# Nanobody variants against a bacterial translation initiation inhibitor

The target was a bacterial translation initiation inhibitor.

Target sequence: MVVAGTTGSGDDIAAQTRDALRRIEIALGQAGATLADVVRTRIYVTDISRWREVGEVHAQAFGKIRPVTSMVEVTALIAPGLLVEIEADAYVGSAVADRNSGAGPKDPSPAGG

Starting nanobody, numbered sequentially rather than by an antibody scheme: QVQLVESGGGLVQPGGSLRLSCAASGINIRVSDVGWYRQAPGKQRELVARSYLSWDIEYADSVKGRFTISRDNDKSTVYLQMNSLKPEDTAVYYCNIEQRSAYSDSSSDSWGQGTQVTVSS

Predicted complex (target, then binder):
């Protein structure tokens, strides 16, 4: 399952990253998947020097899931004011594989509430 | 038809704990932002805790470290664990669920009727 390139609303790159990741999560959920099913993200930014701001938000969402991730600088995104765009690849059933590989320092608390 | 039913409120001594629950029907909380707000007599309703989908969590400064929002998407239930309660936490607590679109800025809000929390010495 592939989530197409997603941008988000926001005044700065961190806010746009938060909103893009939330839209990705909604799209996954509507398709019966969760963030835990994501195996890869690709991040396109207009200013790679701000990678930390993007990476910190990405880690809040994916720090326990740890999809393979790349981030590259592009000259522009489709519309003025866009600073970041994110693609996600999800594999339904990867949560079973993630559980099998989760012998390390996974969150000891149950997932969700 | 969306229905939100809060429970778990009551009278508790300072330093005590309560766990609020919000049972949601008619809505998919998995793709929703969920939150708790409170309103004390004579005051405006204020944010207590909000979970933006599964990972992005915000707390009011006055409750950080004492309150924890959580959810069980399979049971369609939102929780607020309240520890180290103070008289200042006395209020009616409201559950809020906001369903957002992945493709636009549109959203819809639903609110519960509220549950009373009273912290008295």
């Amino acid at each position: 399952m592939v989530v197409a390139g997603t941008t988000g609303s926001g005044d700065d790159i961190a806010a746009q990253t938060r909103d893009a990741l939330r839209r990705i999560e909604i799209a996954l959920g509507q398709a019966g998947a969760t963030l835990a099913d994501v195996v890869r993200t690709r991040i396109y930014v207009t200013d790679i020097s701000r990678w930390r701001e993007v990476g910190e938000v990405h880690a809040q969402a994916f720090g326990k899931i740890r999809p393979v991730t790349s981030m590259v600088e592009v000259t522009a995104l489709i519309a003025p004011g866009l600073l970041v765009e994110i693609e996600a690849d999800a594999y339904v059933g990867s949560a079973v594989a993630d559980r099998n590989s989760g012998a390390g320092p996974k969150d000891p608390s149950p997932a969700g509430g | 038809q969306v229905q939100l039913v809060e429970s778990g409120g009551g009278l508790v001594q300072p330093g005590g704990s309560l766990r609020l629950s919000c049972a949601a029907s008619g809505i998919n909380i998995r793709v929703s932002d969920v939150g708790w707000y409170r309103q004390a007599p004579g005051k405006q309703r204020e944010l207590v805790a909000r979970s933006y989908l599964s990972w992005d969590i915000e707390y009011a400064d006055s409750v950080k470290g004492r309150f924890t929002i959580s959810r069980d998407n399979d049971k369609s239930t939102v929780y607020l664990q309240m520890n180290s309660l103070k008289p200042e936490d006395t209020a009616v607590y409201y559950c809020n669920i906001e369903q957002r679109s992945a493709y636009s800025d549109s959203s819809s809000d639903s609110w519960g009727q509220g549950t009373q929390v009273t912290v008295s010495s």

All structures and outcomes described here were computed, and none was measured in an experiment.

## 1. D33W

The binder's D33, in CDR1, had no consistent contact with the target. With D33W, predicted binding was essentially unchanged, and the starting design remained the current lead.

W33 lay against target R22 and I26, and binder D56 added packing with target R18. However, binder V31 lost target I26 and binder L53 lost target R22, so the gains and losses may have cancelled.

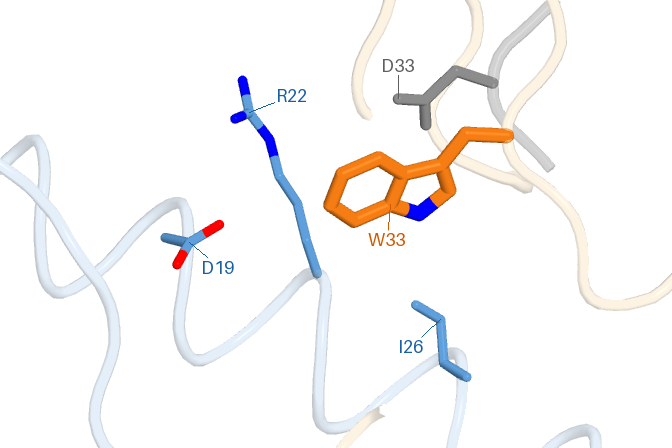
D33W beside target D19, R22 and I26, with the old side chain gray, the new one orange and target residues blue. Here and below, any dashes link polar atoms that lie close in one sampled model; the discussion ignores those that don't recur across predictions.

## 2. V31Y and Y52W

Two binder side chains were enlarged: V31 in CDR1, which touched target I26 and G29, and Y52 in CDR2, which rested on target R22. The result was a large predicted loss, and both changes were dropped.

The binder could not be placed reliably. Crowding against the target helix was plausible, but neither change could be singled out.

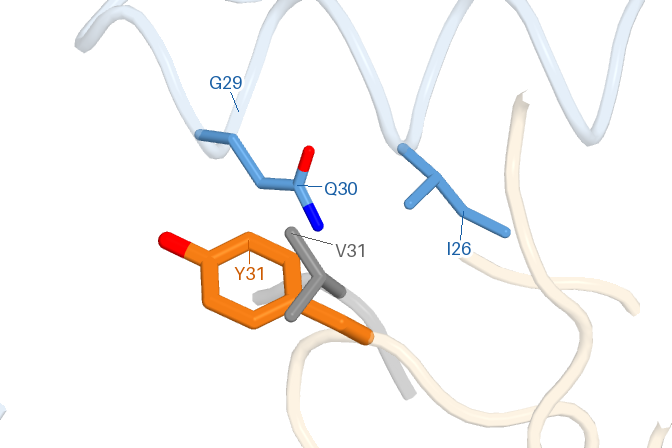
V31Y with target I26, G29 and Q30.

## 3. L53G

This change removed a CDR2 side chain that lay against the target's helical residues R22, E25 and I26. The variant ranked higher and became the current lead.

G53 only grazed target R22 and E25, while binder D33 gained a salt bridge to R22. Binder V31 lost target G29, binder Y52 loosened from R22, and binder W55 lost its hydrogen bond to E25. Glycine's small size or backbone freedom may have let the loops settle more favorably despite these losses.

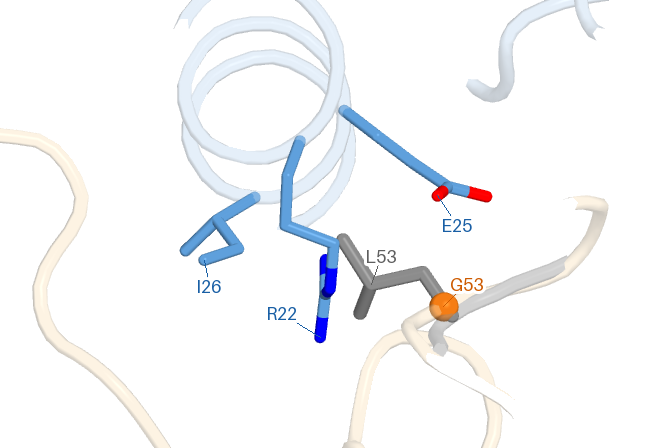
L53G with target R22, E25 and I26.

## 4. R100Y

In the current lead, R100 of CDR3 formed a salt bridge with target D19 but also sat near the like charges of target R22 and R23. Tyrosine here sharply reduced predicted binding and was not kept.

No dependable binding arrangement emerged. The bridge to D19 may have mattered more in this design than the nearby repulsion.

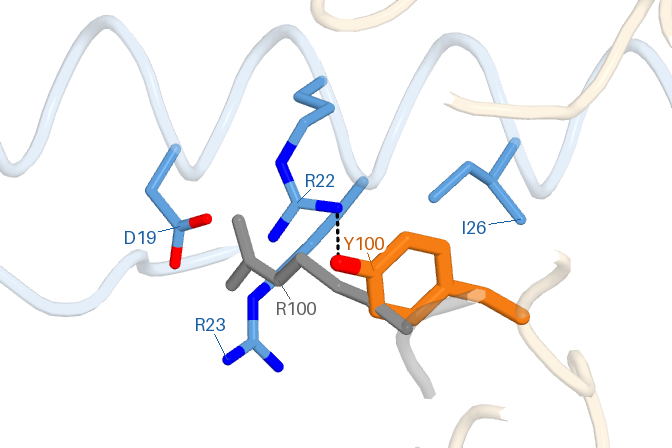
R100Y with target D19, R22, R23 and I26.

## 5. S101Q

S101 in CDR3, which lightly brushed target R23 and I26, became glutamine. The variant ranked about level with the current lead and was set aside.

The longer side chain also reached target Q30, but all its contacts stayed marginal, probably too faint to matter.

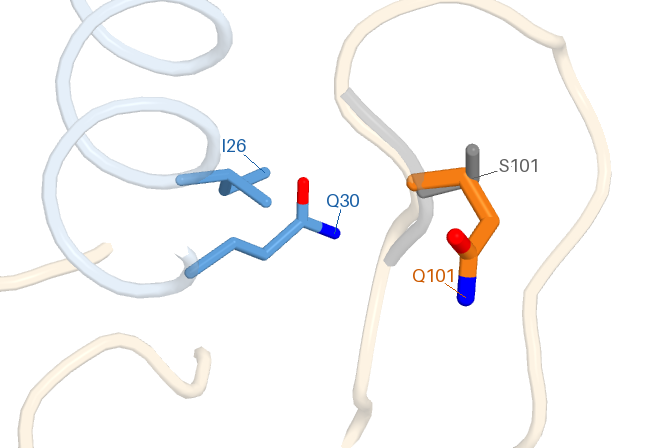
S101Q with target I26 and Q30.

## 6. N28S

N28S shortened a CDR1 residue that had no stable target contact. Predicted binding stayed about the same, and the current lead was retained.

Serine did not engage the target either, as expected for a position outside the interface.

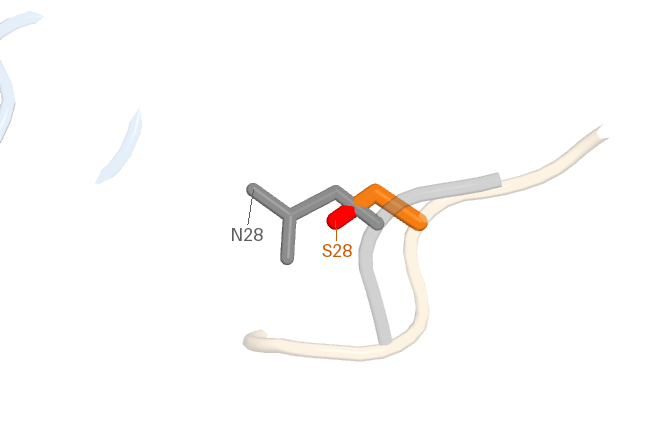
N28S, with no target residue near enough to draw.

## 7. G53Q

Glutamine replaced the binder's G53, which had only skimmed target R22 and E25. This variant ranked lower, so glycine stayed.

Q53 packed against target E25 and I26. Binder Y52 regained its packing on target R22, binder W55 its hydrogen bond to E25, and binder D56 gained a salt bridge to R22. The bridge from binder D33 to R22 disappeared. The pattern resembled that with leucine, suggesting that a sizeable side chain here held the loops in a less favorable arrangement.

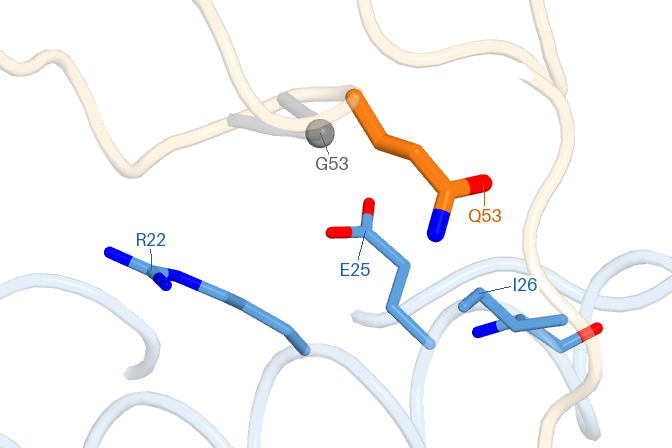
G53Q with target R22, E25 and I26.

## 8. Y52Q

The CDR2 residue Y52, now only loosely touching target R22, was changed to glutamine. There was no clear predicted gain or loss, and tyrosine was kept.

Q52 rested against R22, and binder W55 recovered its hydrogen bond to target E25. The aromatic ring appeared dispensable in this design.

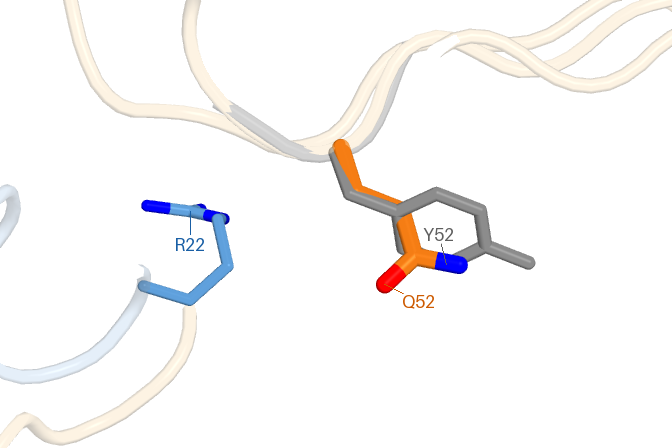
Y52Q with target R22.

## 9. V31N and R100Y

Binder V31 packed against target I26 and made a backbone hydrogen bond with target R22. Binder R100 paired with target D19, close to target R22 and R23. Changing both produced a large predicted loss, and neither change was carried forward.

The binder shifted, leaving N31 in faint contact with target E25, I26 and G29, and Y100 against R22. Binder A102 and S104 lost their backbone hydrogen bonds to R23. Since R100Y alone had already ranked far lower, the effect of V31N remained unclear.

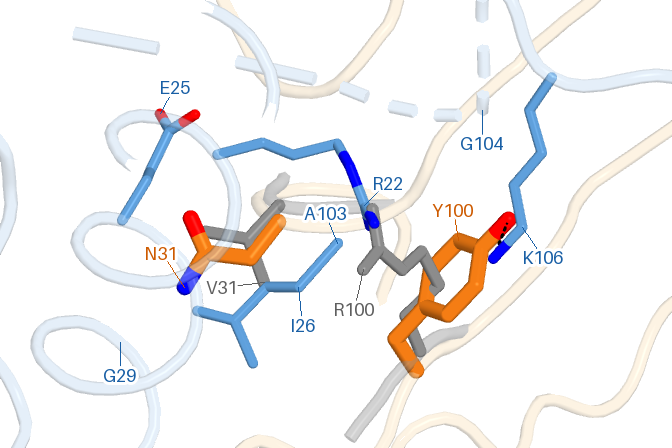
R100Y and V31N, with the old binder laid onto the new pose, beside target residues including R22, E25, I26 and G29.

## 10. S32G

S32G removed a small CDR1 side chain at a position that just reached target R22. The ranking was effectively unchanged, and serine stayed.

G32 had no persistent target contact, so the serine's light touch had probably contributed little.

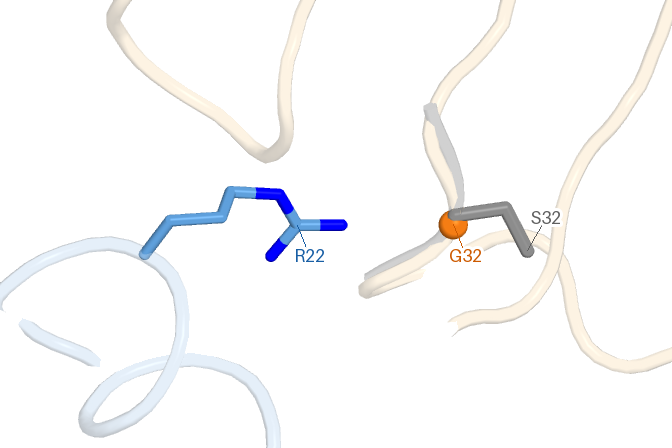
S32G with target R22.

## 11. D33W and S101Q

Two earlier changes were combined. Binder D33 now held a salt bridge with target R22, while binder S101 grazed target R23 and I26. Predicted binding improved, and this variant, which retained L53G, became the current lead.

W33 packed against R22 and I26, and Q101 lightly touched target I26 and Q30. Binder V31, Y52 and W55 regained their contacts with target G29, R22 and E25, respectively. Binder R100 lost its salt bridge to target D19.

Tryptophan's broad ring suits both arginine and isoleucine, and it may have covered surface vacated by the binder's L53. Still, D33W had not been tried alone alongside G53, so neither change could take sole credit.

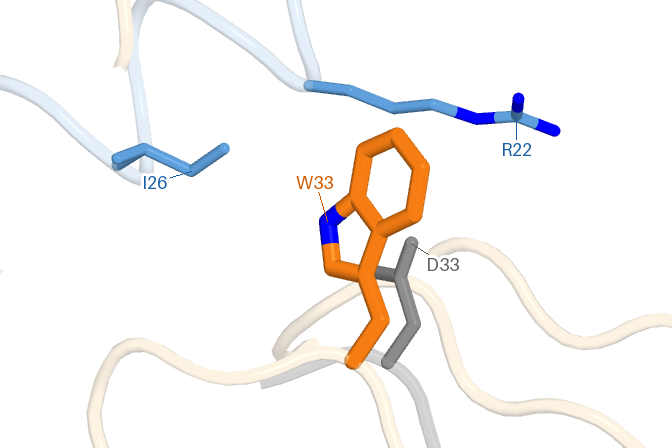
D33W with target R22 and I26.

## 12. W55F and D56K

In CDR2, W55 nestled among target R18, L21, L35, V57, Q60 and A61 and hydrogen-bonded to target E25. Its neighbor D56 formed salt bridges with target R18 and R22. The double change ranked far lower and was discarded.

No trustworthy complex was predicted. Phenylalanine is smaller than tryptophan and lacks its hydrogen-bond donor, while lysine would face two arginines with a like charge. Either or both could have caused the loss.

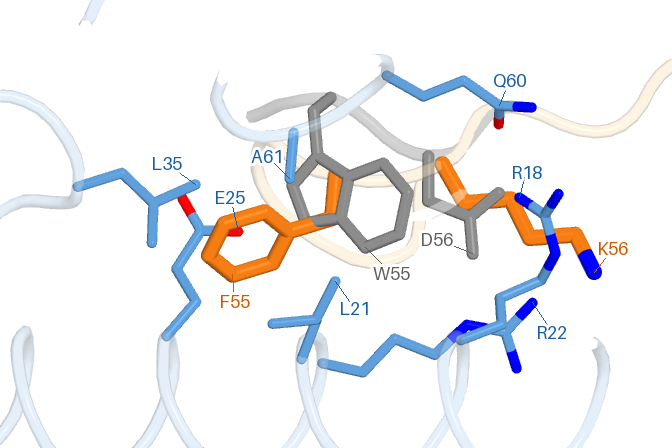
W55F and D56K laid onto the earlier design's pose, with target R18, L21, R22, E25, L35, Q60 and A61.

## 13. Y52N and D56E

Binder Y52 lay against target R22, and binder D56 bridged target R18 and R22. With asparagine and glutamate in their places, predicted binding was greatly reduced, and the current lead stood.

The binder's position became uncertain. Glutamate kept the charge, but its extra length may have spoiled the salt-bridge geometry, or asparagine may have been too short to pack as tyrosine and glutamine had. The pairing left these possibilities unresolved.

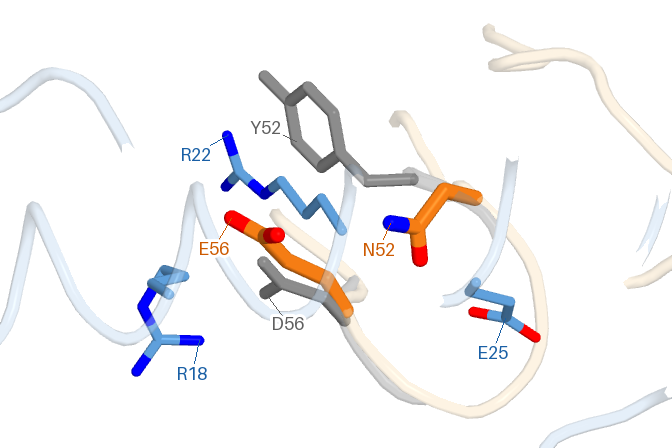
D56E and Y52N laid onto the earlier design's pose, with target R18, R22 and E25.

## 14. G53D

Aspartate replaced the binder's G53, which made only glancing contact with target E25. A large predicted loss followed, and glycine was retained.

The variant had no reliable placement. Like leucine and glutamine, aspartate added bulk here, and repulsion from E25 probably made it more costly.

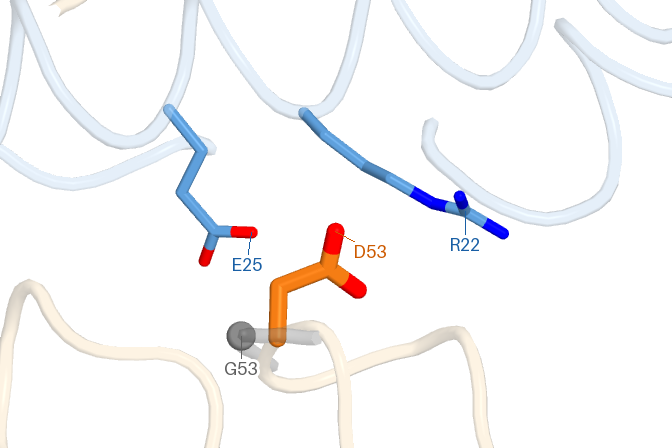
G53D with target R22 and E25.

## 15. R100Y

R100Y was tried on the current lead, where binder R100 sat near the like charge of target R23 and no longer paired with target D19. The change brought a predicted gain, and the variant became the current lead.

The binder shifted. Y100 lay against target R23 and I26 and made a backbone hydrogen bond with target Q30, while binder W33 extended its packing to R23. Binder A102 switched its backbone hydrogen bond from R23 to Q30 and left I26, and binder Y103 lost target T6.

With the D19 bridge already gone, replacing arginine probably relieved repulsion and added packing at little cost. The same change had ranked far lower before D33W and S101Q, so its value depended on one or both of them.

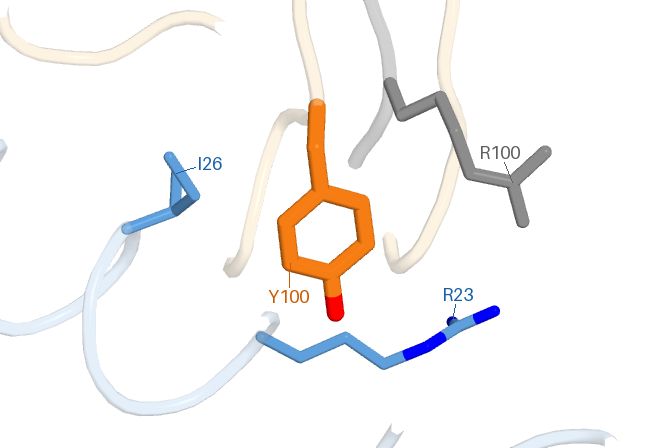
R100Y with target R23 and I26.

## 16. S32F

S32 in CDR1, now brushing target I26, was changed to phenylalanine. The variant ranked lower and was not adopted.

F32 still only grazed I26. The contacts did not explain the loss, though the ring may have disturbed the loop.

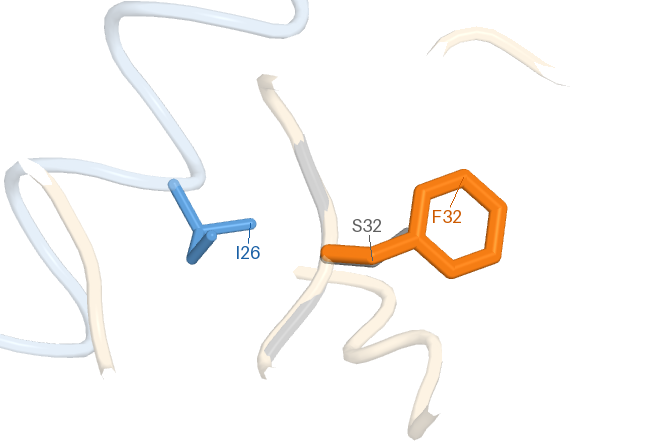
S32F with target I26.

## 17. W55H

Histidine replaced binder W55, which still contacted target R18, L21, L35, V57, Q60 and A61 and hydrogen-bonded to target E25. Predicted binding fell steeply, and tryptophan was kept.

No convincing binding arrangement remained. Histidine can donate a hydrogen bond, but its smaller, more polar ring probably could not fill this largely nonpolar site.

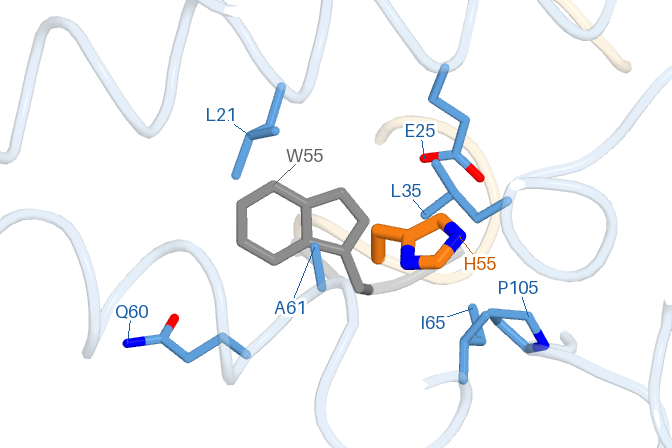
W55H laid onto the earlier design's pose, with target residues including L21, E25, L35, Q60 and A61.

## The best design

The best design came from variant 15 and carried D33W, L53G, R100Y and S101Q. It ranked far higher than the start, with a confidently predicted interface.

Final sequence: QVQLVESGGGLVQPGGSLRLSCAASGINIRVSWVGWYRQAPGKQRELVARSYGSWDIEYADSVKGRFTISRDNDKSTVYLQMNSLKPEDTAVYYCNIEQYQAYSDSSSDSWGQGTQVTVSS

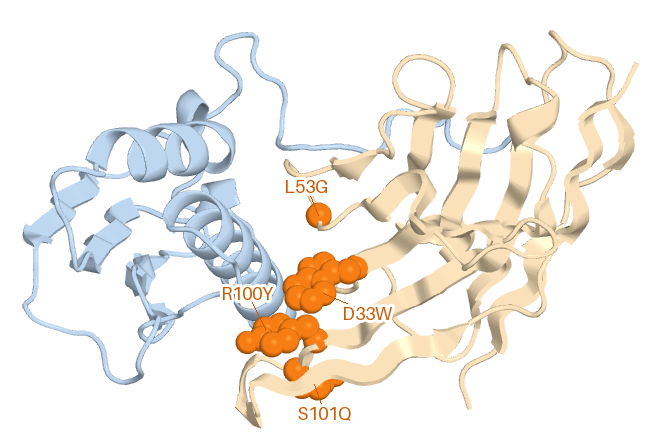
The whole final complex, with the target pale blue, the binder pale orange and side chains that differ from the start as orange spheres.

## What the predictions favored

The predictions favored a CDR2 anchor: binder W55 in the site around target L21, L35 and V57, binder S54 and W55 hydrogen-bonding to target E25, and the short, acidic D56 facing target R18 and R22. Binder position 53 did best as glycine, while position 52 accepted tyrosine or glutamine.

Along the target helix, the favored design laid the aromatic W33 and Y100 across target R22, R23 and I26, although tyrosine helped only once W33 and Q101 were present. Binder V31 packed against target G29 and Q30, CDR3 made backbone hydrogen bonds with Q30, and binder D105 paired with R23.

The predictions argued against a smaller ring at binder position 55, bulk or negative charge at 53, and phenylalanine at 32. Changes at binder positions 31 and 56 also accompanied large predicted losses, but were only tried in pairs, so their individual costs remained unknown.